The target was the large polyvalent protein associated domain-containing protein from Eubacteriales.

Target sequence: MNIIVQANTPEQNRFVTISDFKDCMRWHGEVEFIWNDITYTITHPEGKINISEADEPETEKWCDTADEVLEYMVGKDRLRDVIT

Starting binder sequence: SNYAHLIGPNPVIPDPDDPGKRIRFIIRRYKNSGLSDDELRARLRARLERAGVPAADQEKYVDIIMAIIKAQ

Every structure and change in binding described here was predicted by a computational model, and none was measured.

The first step changed binder Ala4 to Ile and Ile26 to Lys, and predicted binding was greatly reduced. Ala4 had nestled against target Phe33, Val82 and Ile83, while Ile26 lay along target Glu30, Val31 and Glu32. Crowding at either loop position was plausible, but the variant could not be placed reliably. The starting design remained the baseline, our best design so far.

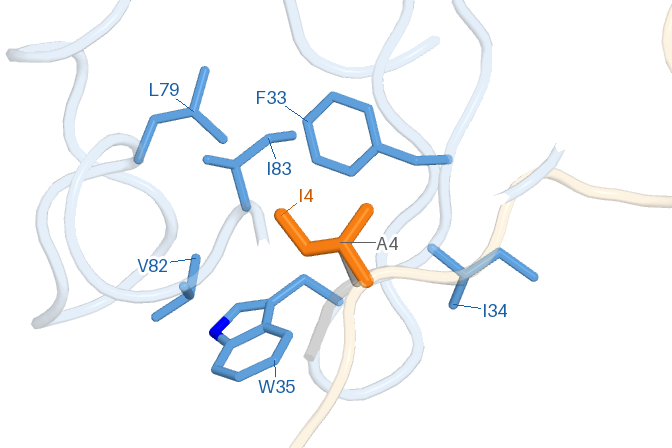
Binder Ala4 to Ile near target Phe33, Val82 and Ile83, with the old side chain gray, the new one orange and target residues blue. Here and below, any dashes link polar atoms that lie close in one sampled model; the text counts only contacts that most of the models share.

Next came Tyr3 to Trp with Arg22 to Tyr, and this binder was predicted to bind more weakly. Its loop residue Tyr3 had rested on target Arg14 and Thr84, whereas Arg22, in the second strand, only grazed target Gln12. Without a dependable structure, neither new ring could be blamed, and both were dropped.

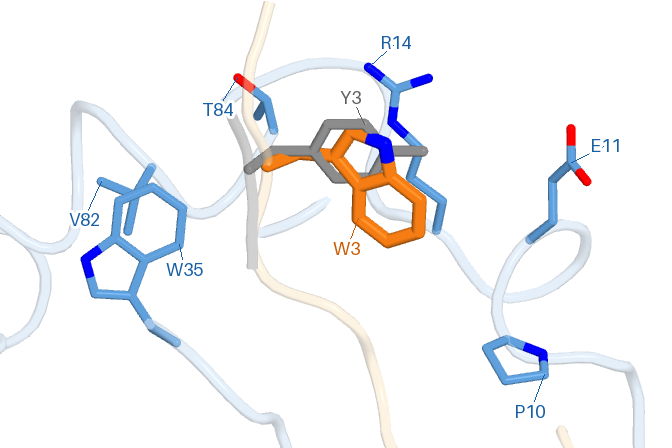
Binder Tyr3 to Trp beside target Arg14, Trp35 and Thr84.

Changing Ile7 to Ser, Arg22 to Ile and Ile68 to Val made the binder much less likely to bind, by the model. Its Ile7 had paired backbones with target Glu32 and covered Glu32, Phe33 and Ile34, and its Ile68, in the third helix, met target Val5. Serine would offer far less nonpolar surface, though the variant's position was too uncertain to confirm that explanation. The baseline stood.

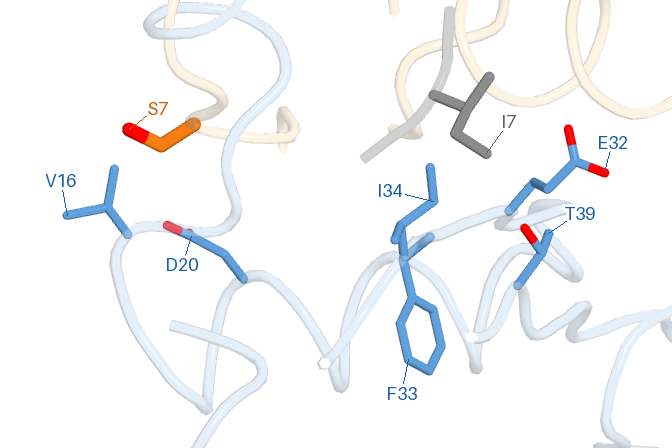
Binder Ile7 to Ser, overlaid on the baseline pose, near target Glu32, Phe33 and Ile34.

With binder Leu6 to Phe and Ile26 to Arg, predicted binding fell steeply, and neither was kept. Leu6 had tucked among target Asn13, Phe15, Val31 and Phe33, where a rigid ring might not fit. Position 26 again received a long, positive side chain, and the nearby target glutamates apparently did not compensate. No trustworthy arrangement emerged to separate the effects.

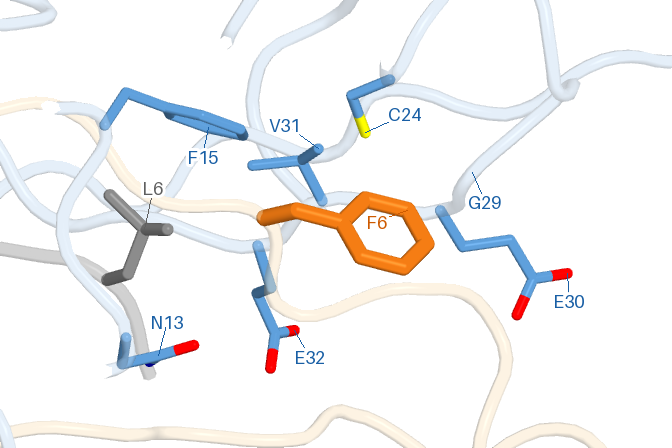
Binder Leu6 to Phe, superimposed on the baseline pose, among target Asn13, Phe15 and Val31.

Binder Phe25 to Trp and Lys60 to Tyr gave a design predicted to bind far more weakly. The original residues had merely brushed the target, Phe25 at Glu30 and Lys60 at Met1. Such faint contacts did not explain the loss, and the variant, which had no reliable pose, was set aside.

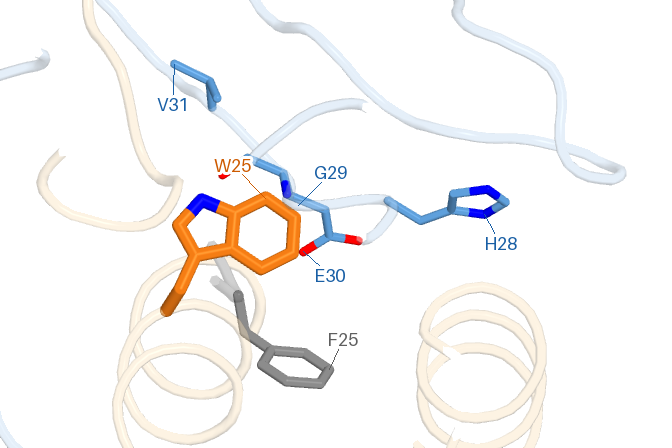
Binder Phe25 to Trp, laid onto the baseline pose, by target His28, Gly29 and Glu30.

The following step took binder Ile26 to Trp and Arg50 to Lys, sharply reducing predicted binding and leaving the baseline as it was. Ile26 had sat close enough to hydrogen-bond to target Glu30 through its backbone, and Arg50, in the second helix, leaned on target Glu46. The new geometry was uncertain, but lysine, arginine and now tryptophan suggested limited room at position 26, although each had come with another substitution.

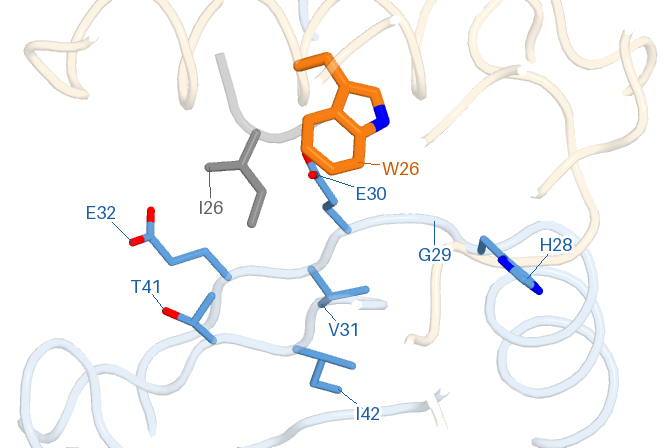
Binder Ile26 to Trp, overlaid on the baseline pose, along target Glu30, Val31 and Glu32.

Then came binder Pro14 to Glu, Arg24 to Met and Ile26 to Asn, and predicted binding was greatly improved. Met24, in the second strand, kept the backbone pairing with target Glu30 and the contact with Cys24, while giving up arginine's hydrogen bond to target Asn13 and its contact with Phe15. The compact, polar Asn26 still held target Glu30 but no longer lay against Val31 and Glu32. In the first strand, Glu14 lightly touched target Met1 and Asn2, where proline had made no lasting contact.

Elsewhere, binder Gly20 gained a backbone hydrogen bond to target Trp27, and binder Pro9 left target Ala7. Why might this trade have helped? Replacing proline frees a backbone NH for strand pairing, and methionine is easier to bury than arginine, but no single substitution could be credited. All three entered the new baseline.

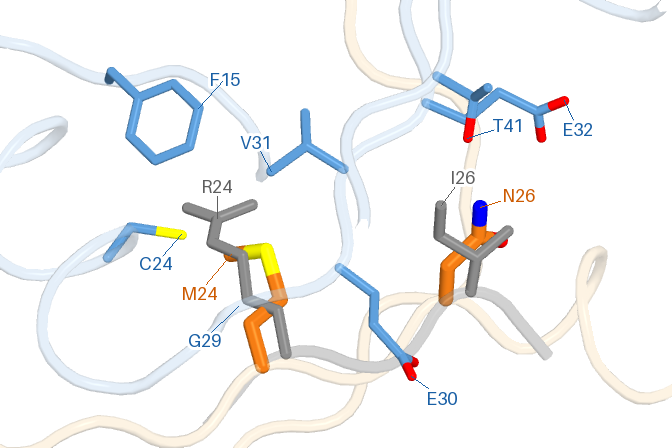
Binder Arg24 to Met and Ile26 to Asn, with target Phe15, Cys24, Glu30 and Glu32.

On that background, Tyr3 to Ser and Leu6 to Ile produced a binder predicted to bind more tightly. Ser3 lost tyrosine's packing against target Arg14 and Thr84, only skimming the surface, while Ile6 kept leucine's target neighbours, Asn13, Phe15 and Val31. The gains appeared elsewhere: binder Asn2, His5 and Met24 settled against target Trp35, Ile34 and Val31, respectively. Perhaps the pair let the loop seat more closely. Both were carried forward.

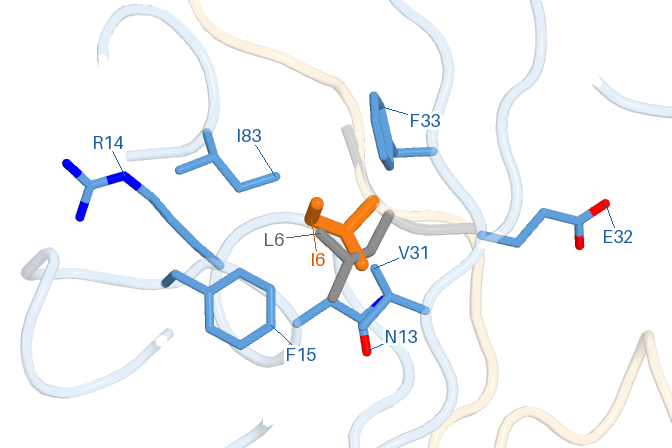
Binder Leu6 to Ile among target Asn13, Phe15 and Val31.

Phe25 to Asn, Asn26 to Tyr and Arg29 to Met left the binder far less likely to bind, by the model, and were discarded. It adopted a different pose, in which Tyr26 still hydrogen-bonded to target Glu30 but Asn25 had no steady partner. Arg29, in the binder's first helix, had lain against target Glu30 and Thr43, whereas Met29 scarcely reached target Glu32. Removing a positive charge beside these acids may have hurt, as may the bulk at position 26.

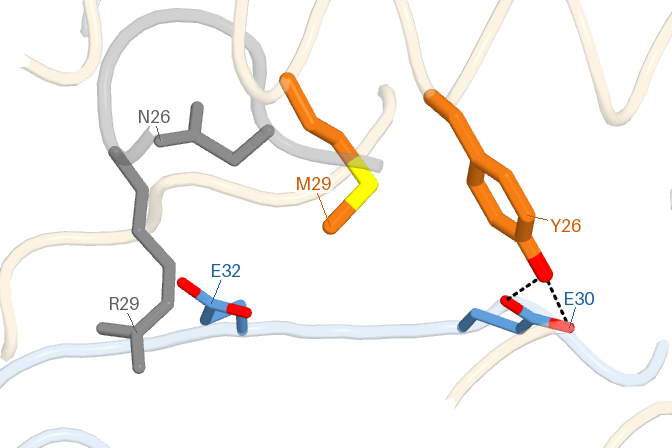
Binder Asn26 to Tyr and Arg29 to Met near target Glu30 and Glu32, with the old binder laid onto the new pose.

After binder Ile7 to Leu, Asn10 to Val and Ile64 to Val, predicted binding was much reduced. Leu7 retained the backbone pairing with target Glu32 but lost Phe33. Val10 lost asparagine's hydrogen bond to target Asn13 and the backbone pairing with Ala7, and the shorter Val64 no longer reached target Ile4. Binder His5, Gly20 and Met24 also shed contacts. These losses probably added up, and the baseline held.

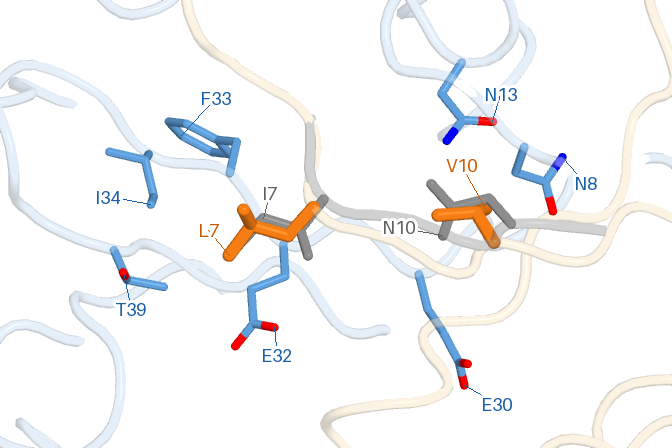
Binder Ile7 to Leu and Asn10 to Val, with target Asn13, Glu32, Phe33 and Ile34.

A step combining binder Gly8 to Leu, Arg22 to Ser and Ile23 to Val greatly weakened predicted binding and was not retained. Gly8 had been in glancing contact with target Asn13, and the two strand residues with target Trp27. Those contacts explained little, and no credible complex emerged. Possibly the loop needed a backbone shape that glycine adopts easily.

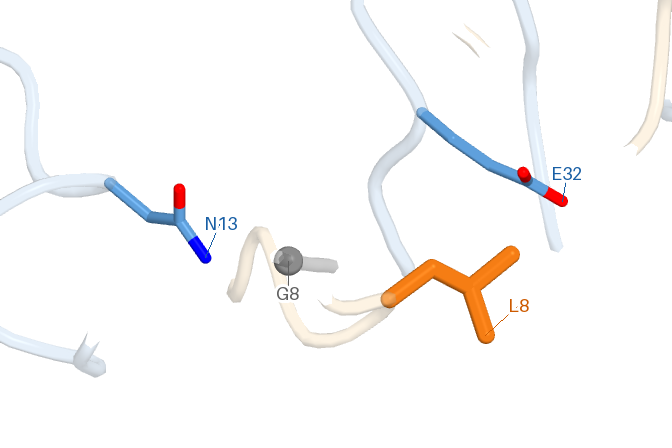
Binder Gly8 to Leu near target Asn13 and Glu32.

The binder carrying Asn2 to Phe and Glu14 to Trp was predicted to bind much more weakly. Phe2 hardly met target Trp35, against which asparagine had rested. In the baseline, Glu14 paired backbones with target Asn2 and Ile3; Trp14 lay against Ile3 but kept only that pairing. Although binder Asn10 gained packing with target Asn13, binder Ala4, His5 and Met24 each lost some. The rings may have disturbed the fit, and neither was kept.

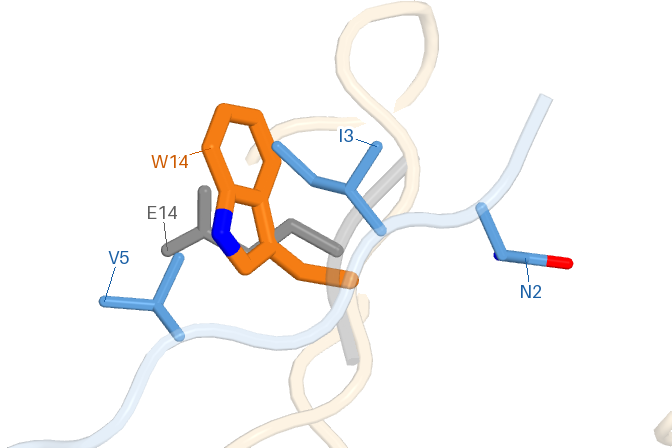
Binder Glu14 to Trp beside target Asn2, Ile3 and Val5.

Substituting Ile7 to Trp, Ile13 to Trp and Lys21 to Tyr in the binder brought a large drop in predicted binding, so the baseline stayed. Trp7 lost target Phe33 and Ile34, Trp13 lost target Met1 and only grazed Ile4, and Tyr21 left target Met1 and Trp27. The pose shifted, creating contacts elsewhere but breaking the backbone bond between binder Ala4 and target Val82. The tryptophans may have been too bulky for sites that accommodated isoleucine.

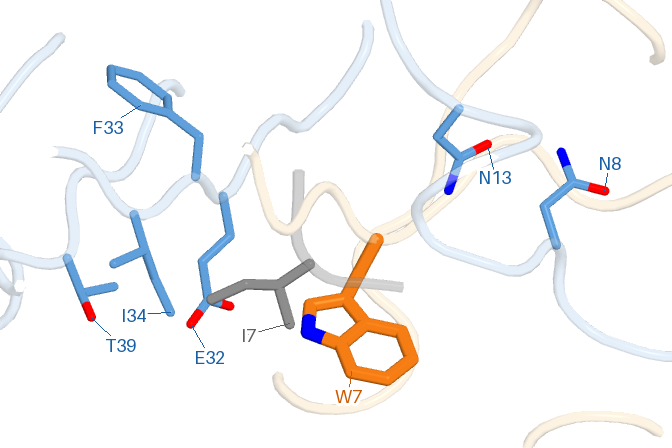
Binder Ile7 to Trp near target Glu32, Phe33 and Ile34.

With Asn2 to Tyr, Ile23 to Val and Ile64 to Leu, the model rated the binder much less likely to bind. Its Asn2 had contacted target Trp35, its Ile64 target Ile4, and its Ile23, faintly, target Trp27. A ring at position 2 again accompanied a loss, but without a convincing pose the cause stayed open. None was adopted.

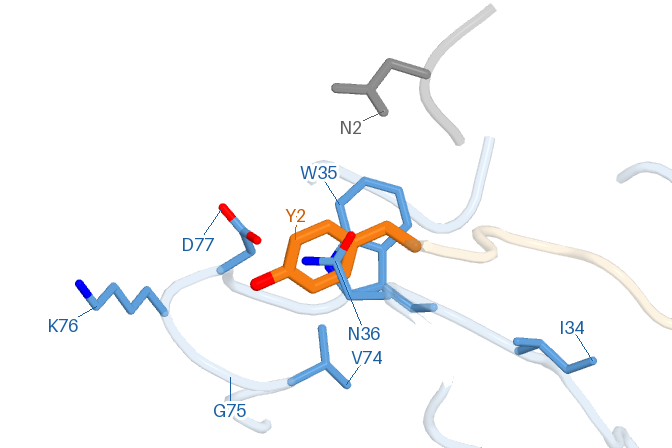
Binder Asn2 to Tyr, superimposed on the baseline pose, near target Ile34 and Trp35.

Binder Val12 to Phe and Arg22 to Asn also reduced predicted binding greatly. Phe12 preserved the first strand's backbone pairing with target Val5 and added packing against Val5 and Ala7, while Asn22 stayed at the fringe, near target Cys24 and Trp27. However, binder His5 and Met24 lost their packing against target Ile34 and Val31. A local gain may have cost fit elsewhere, and the pair was dropped.

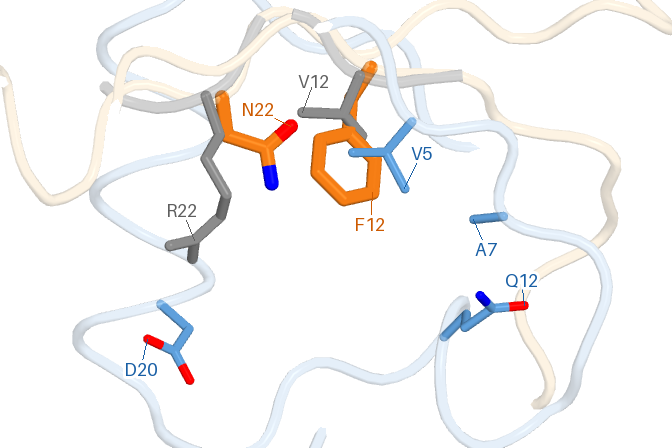
Binder Val12 to Phe and Arg22 to Asn, with target Val5, Ala7, Gln12 and Asp20.

Changing binder Ser3 to Gly and Phe25 to Gly gave far weaker predicted binding and left the baseline in place. Ser3 had only brushed target Trp35, Val82 and Thr84, and Phe25 target Glu30. The variant could not be positioned with confidence; the glycines may have made its loops too flexible.

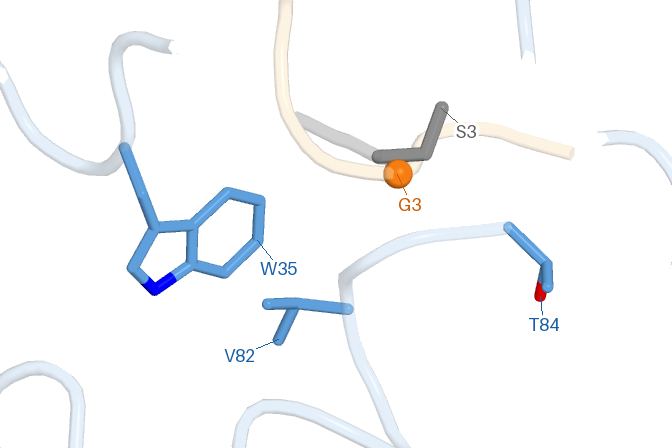
Binder Ser3 to Gly, overlaid on the baseline pose, near target Trp35, Val82 and Thr84.

The best design overall therefore carried Tyr3 to Ser, Leu6 to Ile, Pro14 to Glu, Arg24 to Met and Ile26 to Asn. It was predicted to bind far more tightly than the start, with a confidently modelled interface.

Final binder sequence: SNSAHIIGPNPVIEDPDDPGKRIMFNIRRYKNSGLSDDELRARLRARLERAGVPAADQEKYVDIIMAIIKAQ

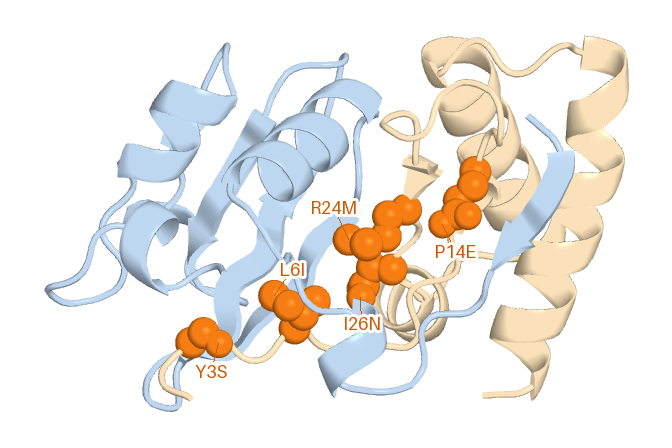
The whole final complex, with the target pale blue, the binder pale orange and side chains that differ from the start as orange spheres.

So what did this target want? The predictions favored backbone pairing, through binder Ala4, His5 and Ile7 with target Val82, Ile34 and Glu32, through binder Asn10, Val12 and Glu14 with the target's N-terminal stretch, and through binder Met24 with target Glu30. Around that framework they favored moderately sized nonpolar side chains: binder Ile6 and Met24 against target Phe15 and Val31, binder Ile7 across target Phe33 and Ile34, and binder Ile13 and Ile64 on target Ile4. Small polar residues suited binder positions 2, 3 and 26, while binder Arg28, Arg29, Tyr30 and Arg47 complemented the target's acidic Glu30 and Glu32.

The predictions disfavored designs with large side chains at binder position 26, aromatic rings at 2, 6, 7 or 12 through 14, or replacements of Ile7, Ile64 and even the lightly contacting Phe25. Because substitutions always came in groups, each of these preferences remained an inference.